# A nanobody on the helical surface of a DUF2489 protein

The surface covered by this nanobody is largely helical, with a stretch of loop alongside, and mixes aromatic and aliphatic side chains with polar ones. It belongs to a DUF2489 domain-containing protein from Enterobacteriaceae. All structures here are computed, and changes in binding reflect how a structure prediction model rates each interface, not any measurement.

Target sequence: MDANYIAYEALVVSREAADWAVWSALGTWFSGIITLVTAFVAFRALQTWKQQERHNEKKALKAALINYRNLLVMMPETLEPSEPDCRQPALLLQDSMNQIYLHVTLMEVTFDTSEIGRQFHALYNRHAEYMQGQAHREQIAELLIPFISEPFISGAYKSKPE

Starting nanobody: EVQLVESGGGLVQAGESLRLSCAASGSISGIFGVGWYRQPPGKQREGVAAITNDGQTSYAESVKGRFAISKANAKNTVYLQMNSLRPEDTAVYYCKVFKRGEDYWGQGTQVTVSS

A model of the two together, with the target as the first chain:
């Protein structure tokens, strides 16, 4: 066999193997890219669902606070515990505070540093004083209005650790 | 002034049940409500269930229908019945008492659910 013919055939075979290797590498890269895009889309969908769940929790708390406000505006300026006409309204107000507690308790908050937790503790303390005849309705309203108005859409960025 | 003793944790298989107890002692008058919280490994603490002094209850959506919170006023004890346990329920479970505007925490009890 002529040495030039053998070298030519080896070159041709090597080039064909390189062409197939290129196509295999492209197929592998394409499949890998599709897998990564799919994983990224799935990851983003999970994060959106978690954000929706946290939004729904904050909506439930806001609804409970609004219900408490609606009951509070019908209450007297100071509660006289011995007055029979105050008994049923006072029970309804207490039930509404219980609902606020149940929602705050189940929210994901850091209890020492959470703005929601601090607002709830302040609100509860005024409510308890009012129920004992030791506070005015408007002292509760001063705490309640900012609490209802808390920007639930972006509240995480308003609490800075210090 | 409030001392809390948690008990009932342990290792169980998926699908089994556990009952956690939180017994309160000391200055227990004026307790407004009791909550159960859990901290899964590597995650933030989350609320599980709560009960007020008048017996109203609330549950996290992930445990609704499987867990039940109850109280025994004569024993000053709150129970968390955990049924149909799953591996994702694995966490340290904490009892918290809310009294007169203050929170009192228990020490935590480990619950481990193997698959």
């Amino acid at each position: 066999m002529d040495a030039n013919y053998i070298a030519y055939e080896a070159l041709v075979v090597s080039r064909e193997a390189a062409d197939w290797a290129v196509w295999s590498a492209l197929g592998t890269w394409f499949s890998g890219i599709i897998t990564l895009v799919t994983a990224f889309v799935a990851f983003r969908a999970l994060q959106t669902w978690k954000q929706q769940e946290r939004h729904n929790e904050k909506k439930a708390l806001k609804a409970a606070l609004i219900n408490y406000r609606n009951l509070l505006v019908m209450m007297p300026e100071t509660l006289e515990p011995s007055e029979p006409d105050c008994r049923q309204p006072a029970l309804l107000l207490q039930d509404s505070m219980n609902q606020i507690y149940l929602h705050v308790t189940l929210m994901e908050v850091t209890f020492d540093t959470s703005e929601i937790g601090r607002q709830f503790h302040a609100l509860y303390n005024r409510h308890a004083e009012y129920m004992q005849g030791q506070a005015h309705r408007e002292q509760i309203a001063e705490l309640l209005i900012p609490f209802i108005s808390e920007p639930f859409i972006s509240g995480a960025y308003k609490s800075k650790p210090e | 002034e409030v001392q809390l003793v948690e008990s009932g944790g342990g290792l169980v298989q998926a699908g089994e049940s556990l009952r956690l107890s939180c017994a309160a002692s000391g200055s227990i008058s004026g307790i407004f409500g009791v909550g159960w919280y859990r901290q899964p490994p590597g995650k933030q603490r989350e609320g599980v269930a709560a009960i007020t002094n008048d017996g109203q209850t609330s549950y996290a959506e992930s445990v609704k229908g499987r867990f039940a919170i109850s109280k025994a006023n004569a024993k000053n004890t709150v129970y968390l019945q955990m049924n149909s346990l799953r591996p994702e329920d694995t966490a340290v479970y904490y009892c918290k008492v809310f009294k007169r505007g203050e929170d009192y925490w228990g020490q935590g009890t480990q619950v481990t659910v193997s698959s």

Residues are numbered sequentially along each chain, without an antibody numbering scheme. In the starting model, binder F32 and F98 both rest against target Y101 and Y124, while CDR2 lies along the helix carrying target N98 and L102. Each design is compared with the parent sequence, meaning the best one found up to that point.

## CDR3 and the polar edge of CDR2

The first design carries the CDR3 mutation D103->L, and predicted binding is essentially unchanged. The aspartate only grazes target F111 and H121. Leucine packs against F111, a natural hydrophobic pairing, but binder F32 loses contact with target M97. The starting sequence remains the parent.

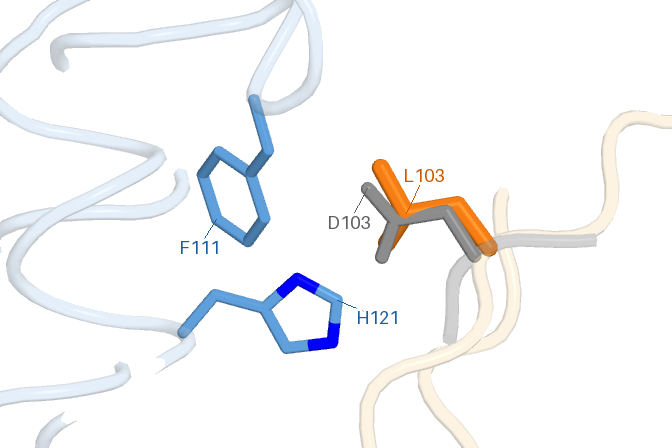
Binder D103->L beside target F111 and H121, with the old side chain in gray, the new one in orange and target residues in blue. Dashes in these pictures mark polar contacts in a single prediction; the discussion ignores those that don't recur across predictions.

G101->N, in the same loop, also comes out level. The glycine backbone hydrogen-bonds to target H121, whereas asparagine bonds to that residue's backbone and packs against H121 and N125. Lost packing elsewhere, between binder F32 and target M97 and between binder Y37 and target T105, may offset these additions. Glycine stays.

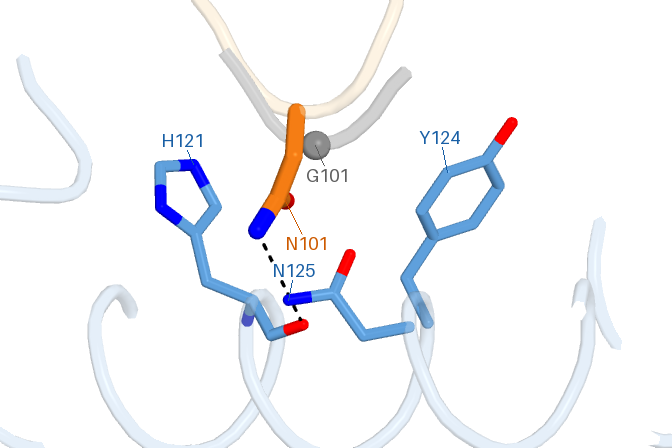
Binder G101->N with target H121, Y124 and N125.

In CDR2, D54->F is not expected to alter affinity appreciably. The aspartate hydrogen-bonds to target N98 but sits near the like charge of target D95. Phenylalanine gives up both the charge and the bond, packing on Q94 and N98 instead, while binder Q56 switches its hydrogen bond from target Q99 to N98. The exchange appears even and is not retained.

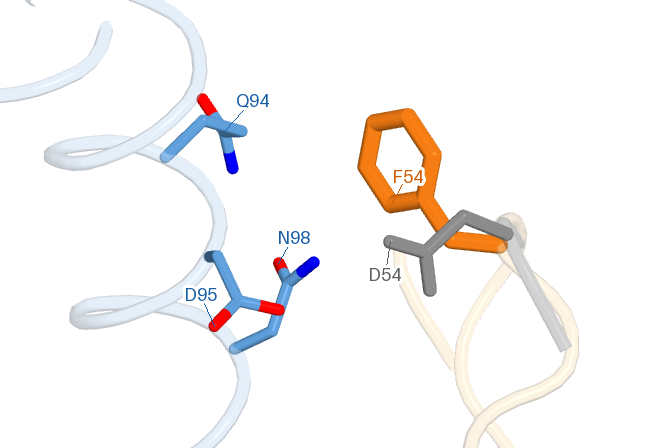
Binder D54->F with target Q94, D95 and N98.

## The surroundings of target Y101 and L102

Combining F32->W in CDR1 with T57->I in CDR2 gives a design that falls far behind in the prediction. In the parent, F32 lies against target M97, N98, Y101 and Y124, while T57 hardly reaches L102. The variant cannot be placed reliably, so its contacts are unknown. Tryptophan may be too large for the phenylalanine's site, but the two mutations cannot be separated, and both are dropped.

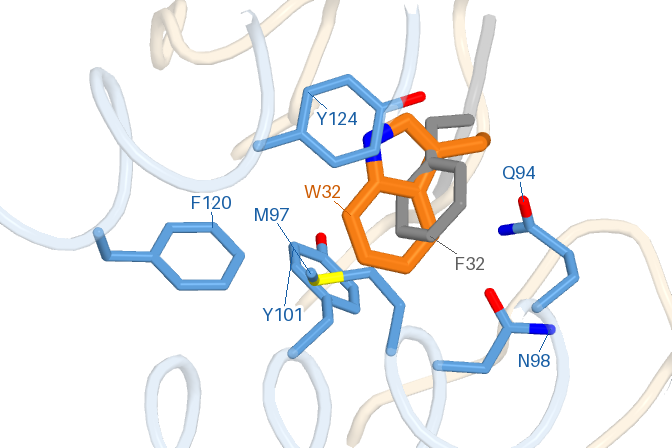
Binder F32->W with target Q94, M97, N98, Y101, F120 and Y124.

With G33->W in CDR1 and K96->I in CDR3, predicted binding is much weaker. Both original residues make only marginal contact, glycine with target Y101 and lysine with T105 and F111. No dependable bound structure emerges. Added bulk in CDR1, loss of the lysine's polar end, or both could be responsible, and the pair is rejected.

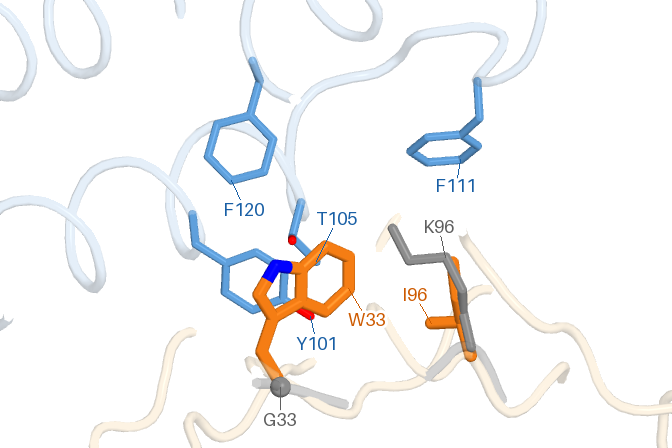
Binder G33->W and K96->I, laid onto the parent's pose, with target Y101, T105, F111 and F120.

The CDR2 pair I51->A and S58->T ties with the parent sequence. Position 51 stays at the fringe of target Y101 and L102 with either side chain. Threonine, one methyl group larger than serine, extends the contact at position 58 from target L102 to L106, and binder D103 gains a hydrogen bond to target H121. These additions bring no net benefit, and neither mutation is kept.

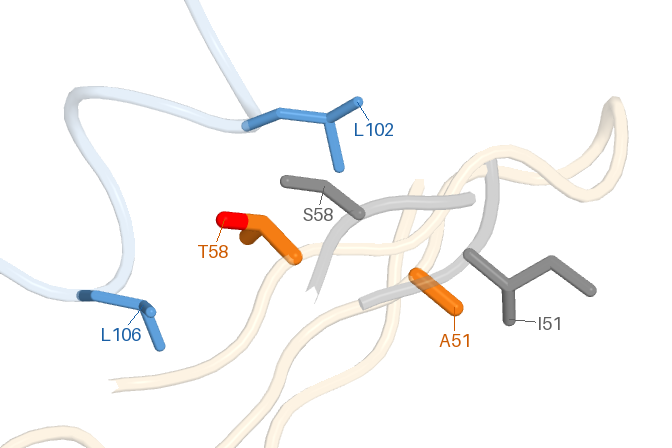
Binder S58->T and I51->A with target L102 and L106.

Shortening a CDR3 side chain through F98->V is expected to reduce affinity. The phenylalanine sits among target Y101, F120, H121 and Y124, a cluster of rings well suited to an aromatic partner. Valine probably cannot span that cluster, although the modelled complex is too uncertain to show this. F98 is retained.

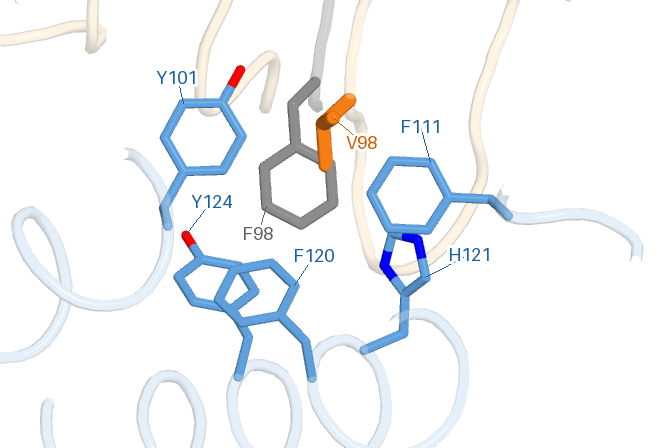
Binder F98->V with target Y101, F111, F120, H121 and Y124.

G35->L in CDR1 is markedly inferior by the score. The glycine lies just within reach of target Y101 and T105, and the leucine variant has no trustworthy pose. A plausible reading is that having no side chain here lets the helix approach closely. The parent keeps its glycine.

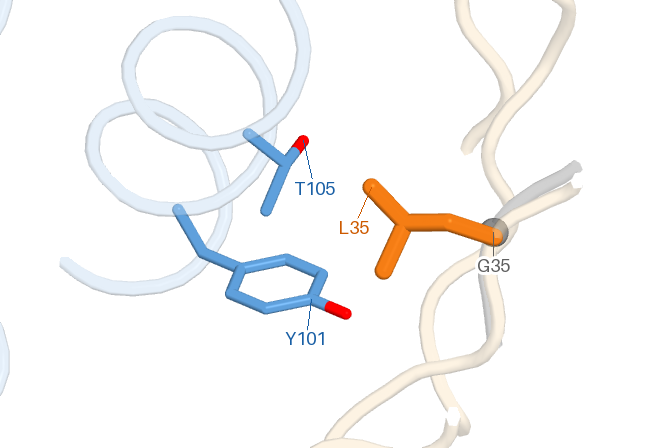
Binder G35->L with target Y101 and T105.

## The CDR2 strand and the interface margins

Predicted binding is far weaker for S58->F. Serine fits against target L102, but with phenylalanine the model finds no convincing arrangement of the complex. The rigid ring may demand more room than this part of the helix leaves, and the mutation is discarded.

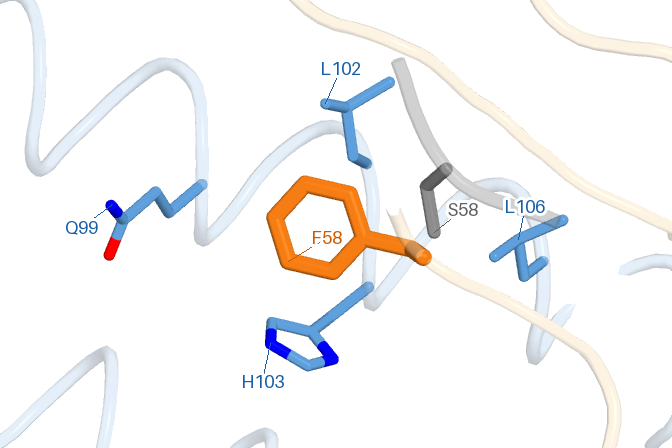
Binder S58->F with target Q99, L102, H103 and L106.

S58->L, at the same position, comes out ahead. Leucine packs on target H103 and L106 as well as L102, and framework residue Y37 gains contact with target V109. The site seems to favor a medium-sized aliphatic group, which covers more of the target's leucines than serine or threonine can and is more adaptable than a ring. This design becomes the parent sequence.

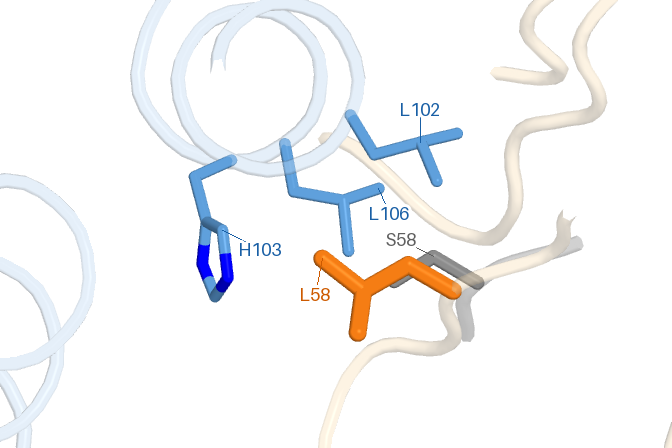
Binder S58->L with target L102, H103 and L106.

Next door, Y59->F makes no real difference to the prediction. Either ring only brushes target L106, suggesting that the hydroxyl contributes little. Although the model shows binder V34 gaining a backbone hydrogen bond to target Y101 relative to this parent, the design is not adopted.

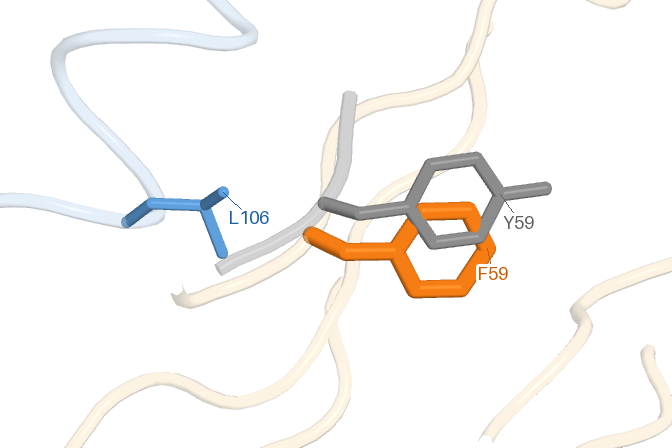
Binder Y59->F with target L106.

Pairing D54->N with Y59->F is expected to enhance affinity. Asparagine keeps the hydrogen bond to target N98 and, because its amide can act as a donor, replaces the repulsion from D95 with a hydrogen bond. F59 remains peripheral and was neutral alone, so the gain most likely comes from N54. Removing the charge with phenylalanine did not help earlier, which suggests that polar bonding matters too. Both mutations are carried forward.

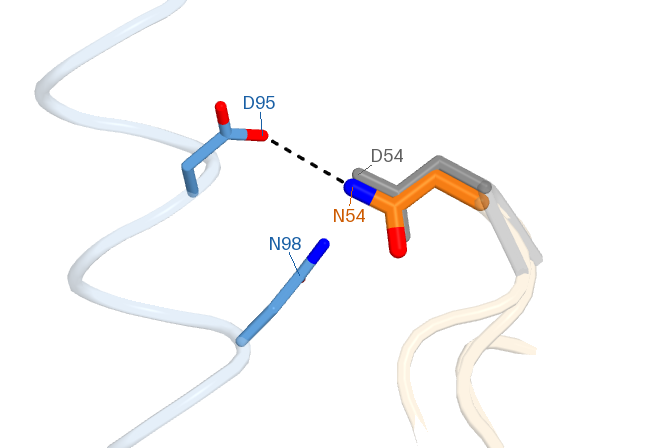
Binder D54->N with target D95 and N98.

The CDR3 mutation R100->N neither gains nor loses ground in the prediction. Arginine and asparagine both skim target Y124 and N125, so length and charge appear to matter little at this edge. Arginine stays.

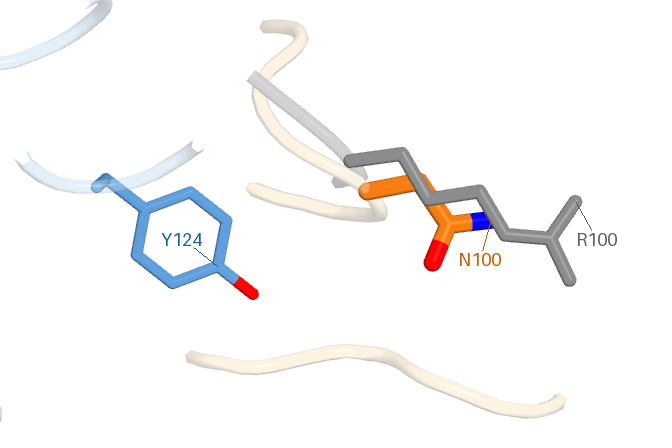
Binder R100->N with target Y124.

## The target loop at F111 and the central helix

K96->H, at the base of CDR3, is superior by the score. In the current parent, the lysine hydrogen-bonds to target T105; histidine instead packs against F111, while binder D103 gains packing on target D112 and a hydrogen bond to H121. Binder Y37 and R45 lose contact with target V109, and binder G101 loses its backbone bond to H121. A compact ring may suit F111 better than a charged chain, though the surrounding rearrangement could also contribute. H96 enters the parent sequence.

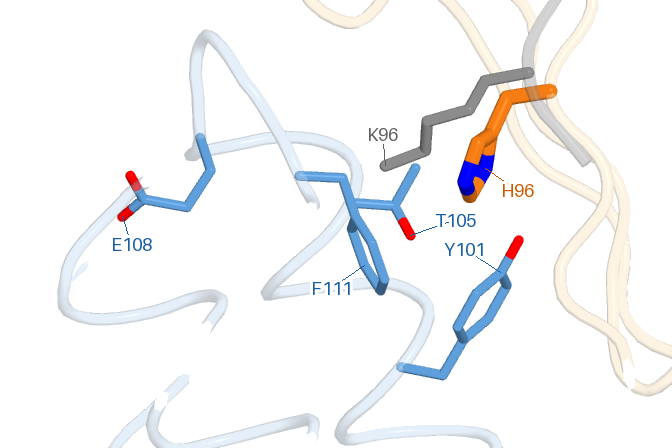
Binder K96->H with target Y101, T105, E108 and F111.

A design with T52->D and L58->F in CDR2 comes out far behind and yields no reliable pose. In the parent, T52 packs on target N98, Y101 and L102, and L58 on L102, H103 and L106. Phenylalanine at position 58 was already unfavorable alone and may suffice to explain the result. Burying an aspartate could add a penalty, but this is not tested separately. Neither mutation is kept.

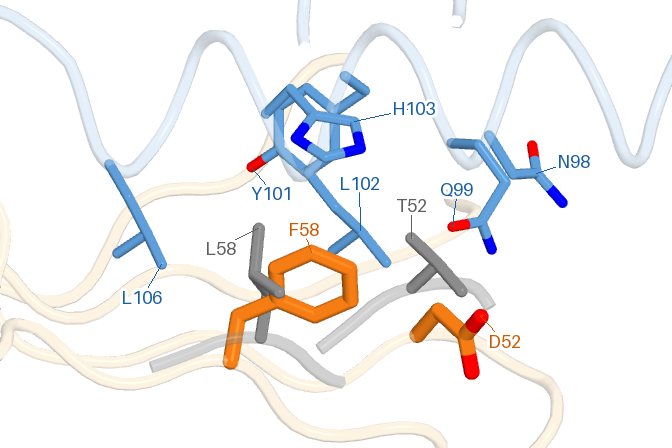
Binder L58->F and T52->D with target N98, Q99, Y101, L102, H103 and L106.

Made by itself, G33->W gives weaker predicted binding. Where glycine scarcely meets target Y101, tryptophan hydrogen-bonds to N98 and packs on N98, Y101, F120 and Y124, and binder G35 gains a backbone bond to Y101. However, binder F32 loses its packing on target M97, N98 and Y101. The new ring apparently displaces a neighbor that serves the site better, so glycine is retained.

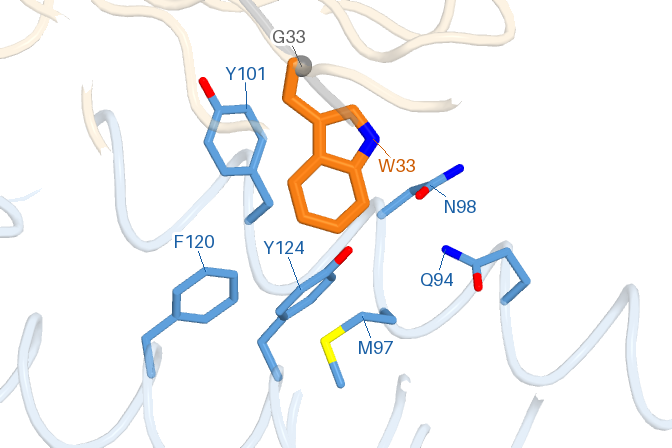
Binder G33->W with target Q94, M97, N98, Y101, F120 and Y124.

## What the target surface favors

The best design combines D54->N, S58->L, Y59->F and K96->H. Its interface is modelled with confidence, and its predicted binding is much stronger than that of the starting nanobody.

Final nanobody: EVQLVESGGGLVQAGESLRLSCAASGSISGIFGVGWYRQPPGKQREGVAAITNNGQTLFAESVKGRFAISKANAKNTVYLQMNSLRPEDTAVYYCHVFKRGEDYWGQGTQVTVSS

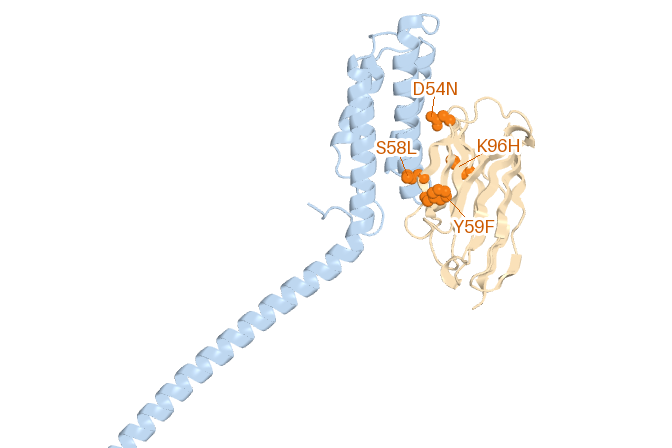
The whole final complex, with the target in pale blue, the binder in pale orange and side chains that differ from the start as orange spheres.

The predictions favor an aromatic center, with binder F32 and F98 around target Y101 and Y124. Along the helix, binder Y37, A50 and T52 supply packing, and the V34 backbone and the Y37 and Q56 side chains supply hydrogen bonds. The preferred additions are leucine at binder position 58 against target L102 and L106, a neutral amide at 54 beside target D95 and N98, and histidine at 96 against target F111. Binder positions 59, 100, 101 and 103 appear indifferent to the substitutions tried.

The predictions argue against placing large side chains on binder glycines 33 and 35, using phenylalanine at 58, or shrinking F98. Tryptophan at 32 and aspartate at 52 warrant caution, though each was tested only alongside another mutation. On this surface, added contacts seem most useful when they leave the existing aromatic packing in place.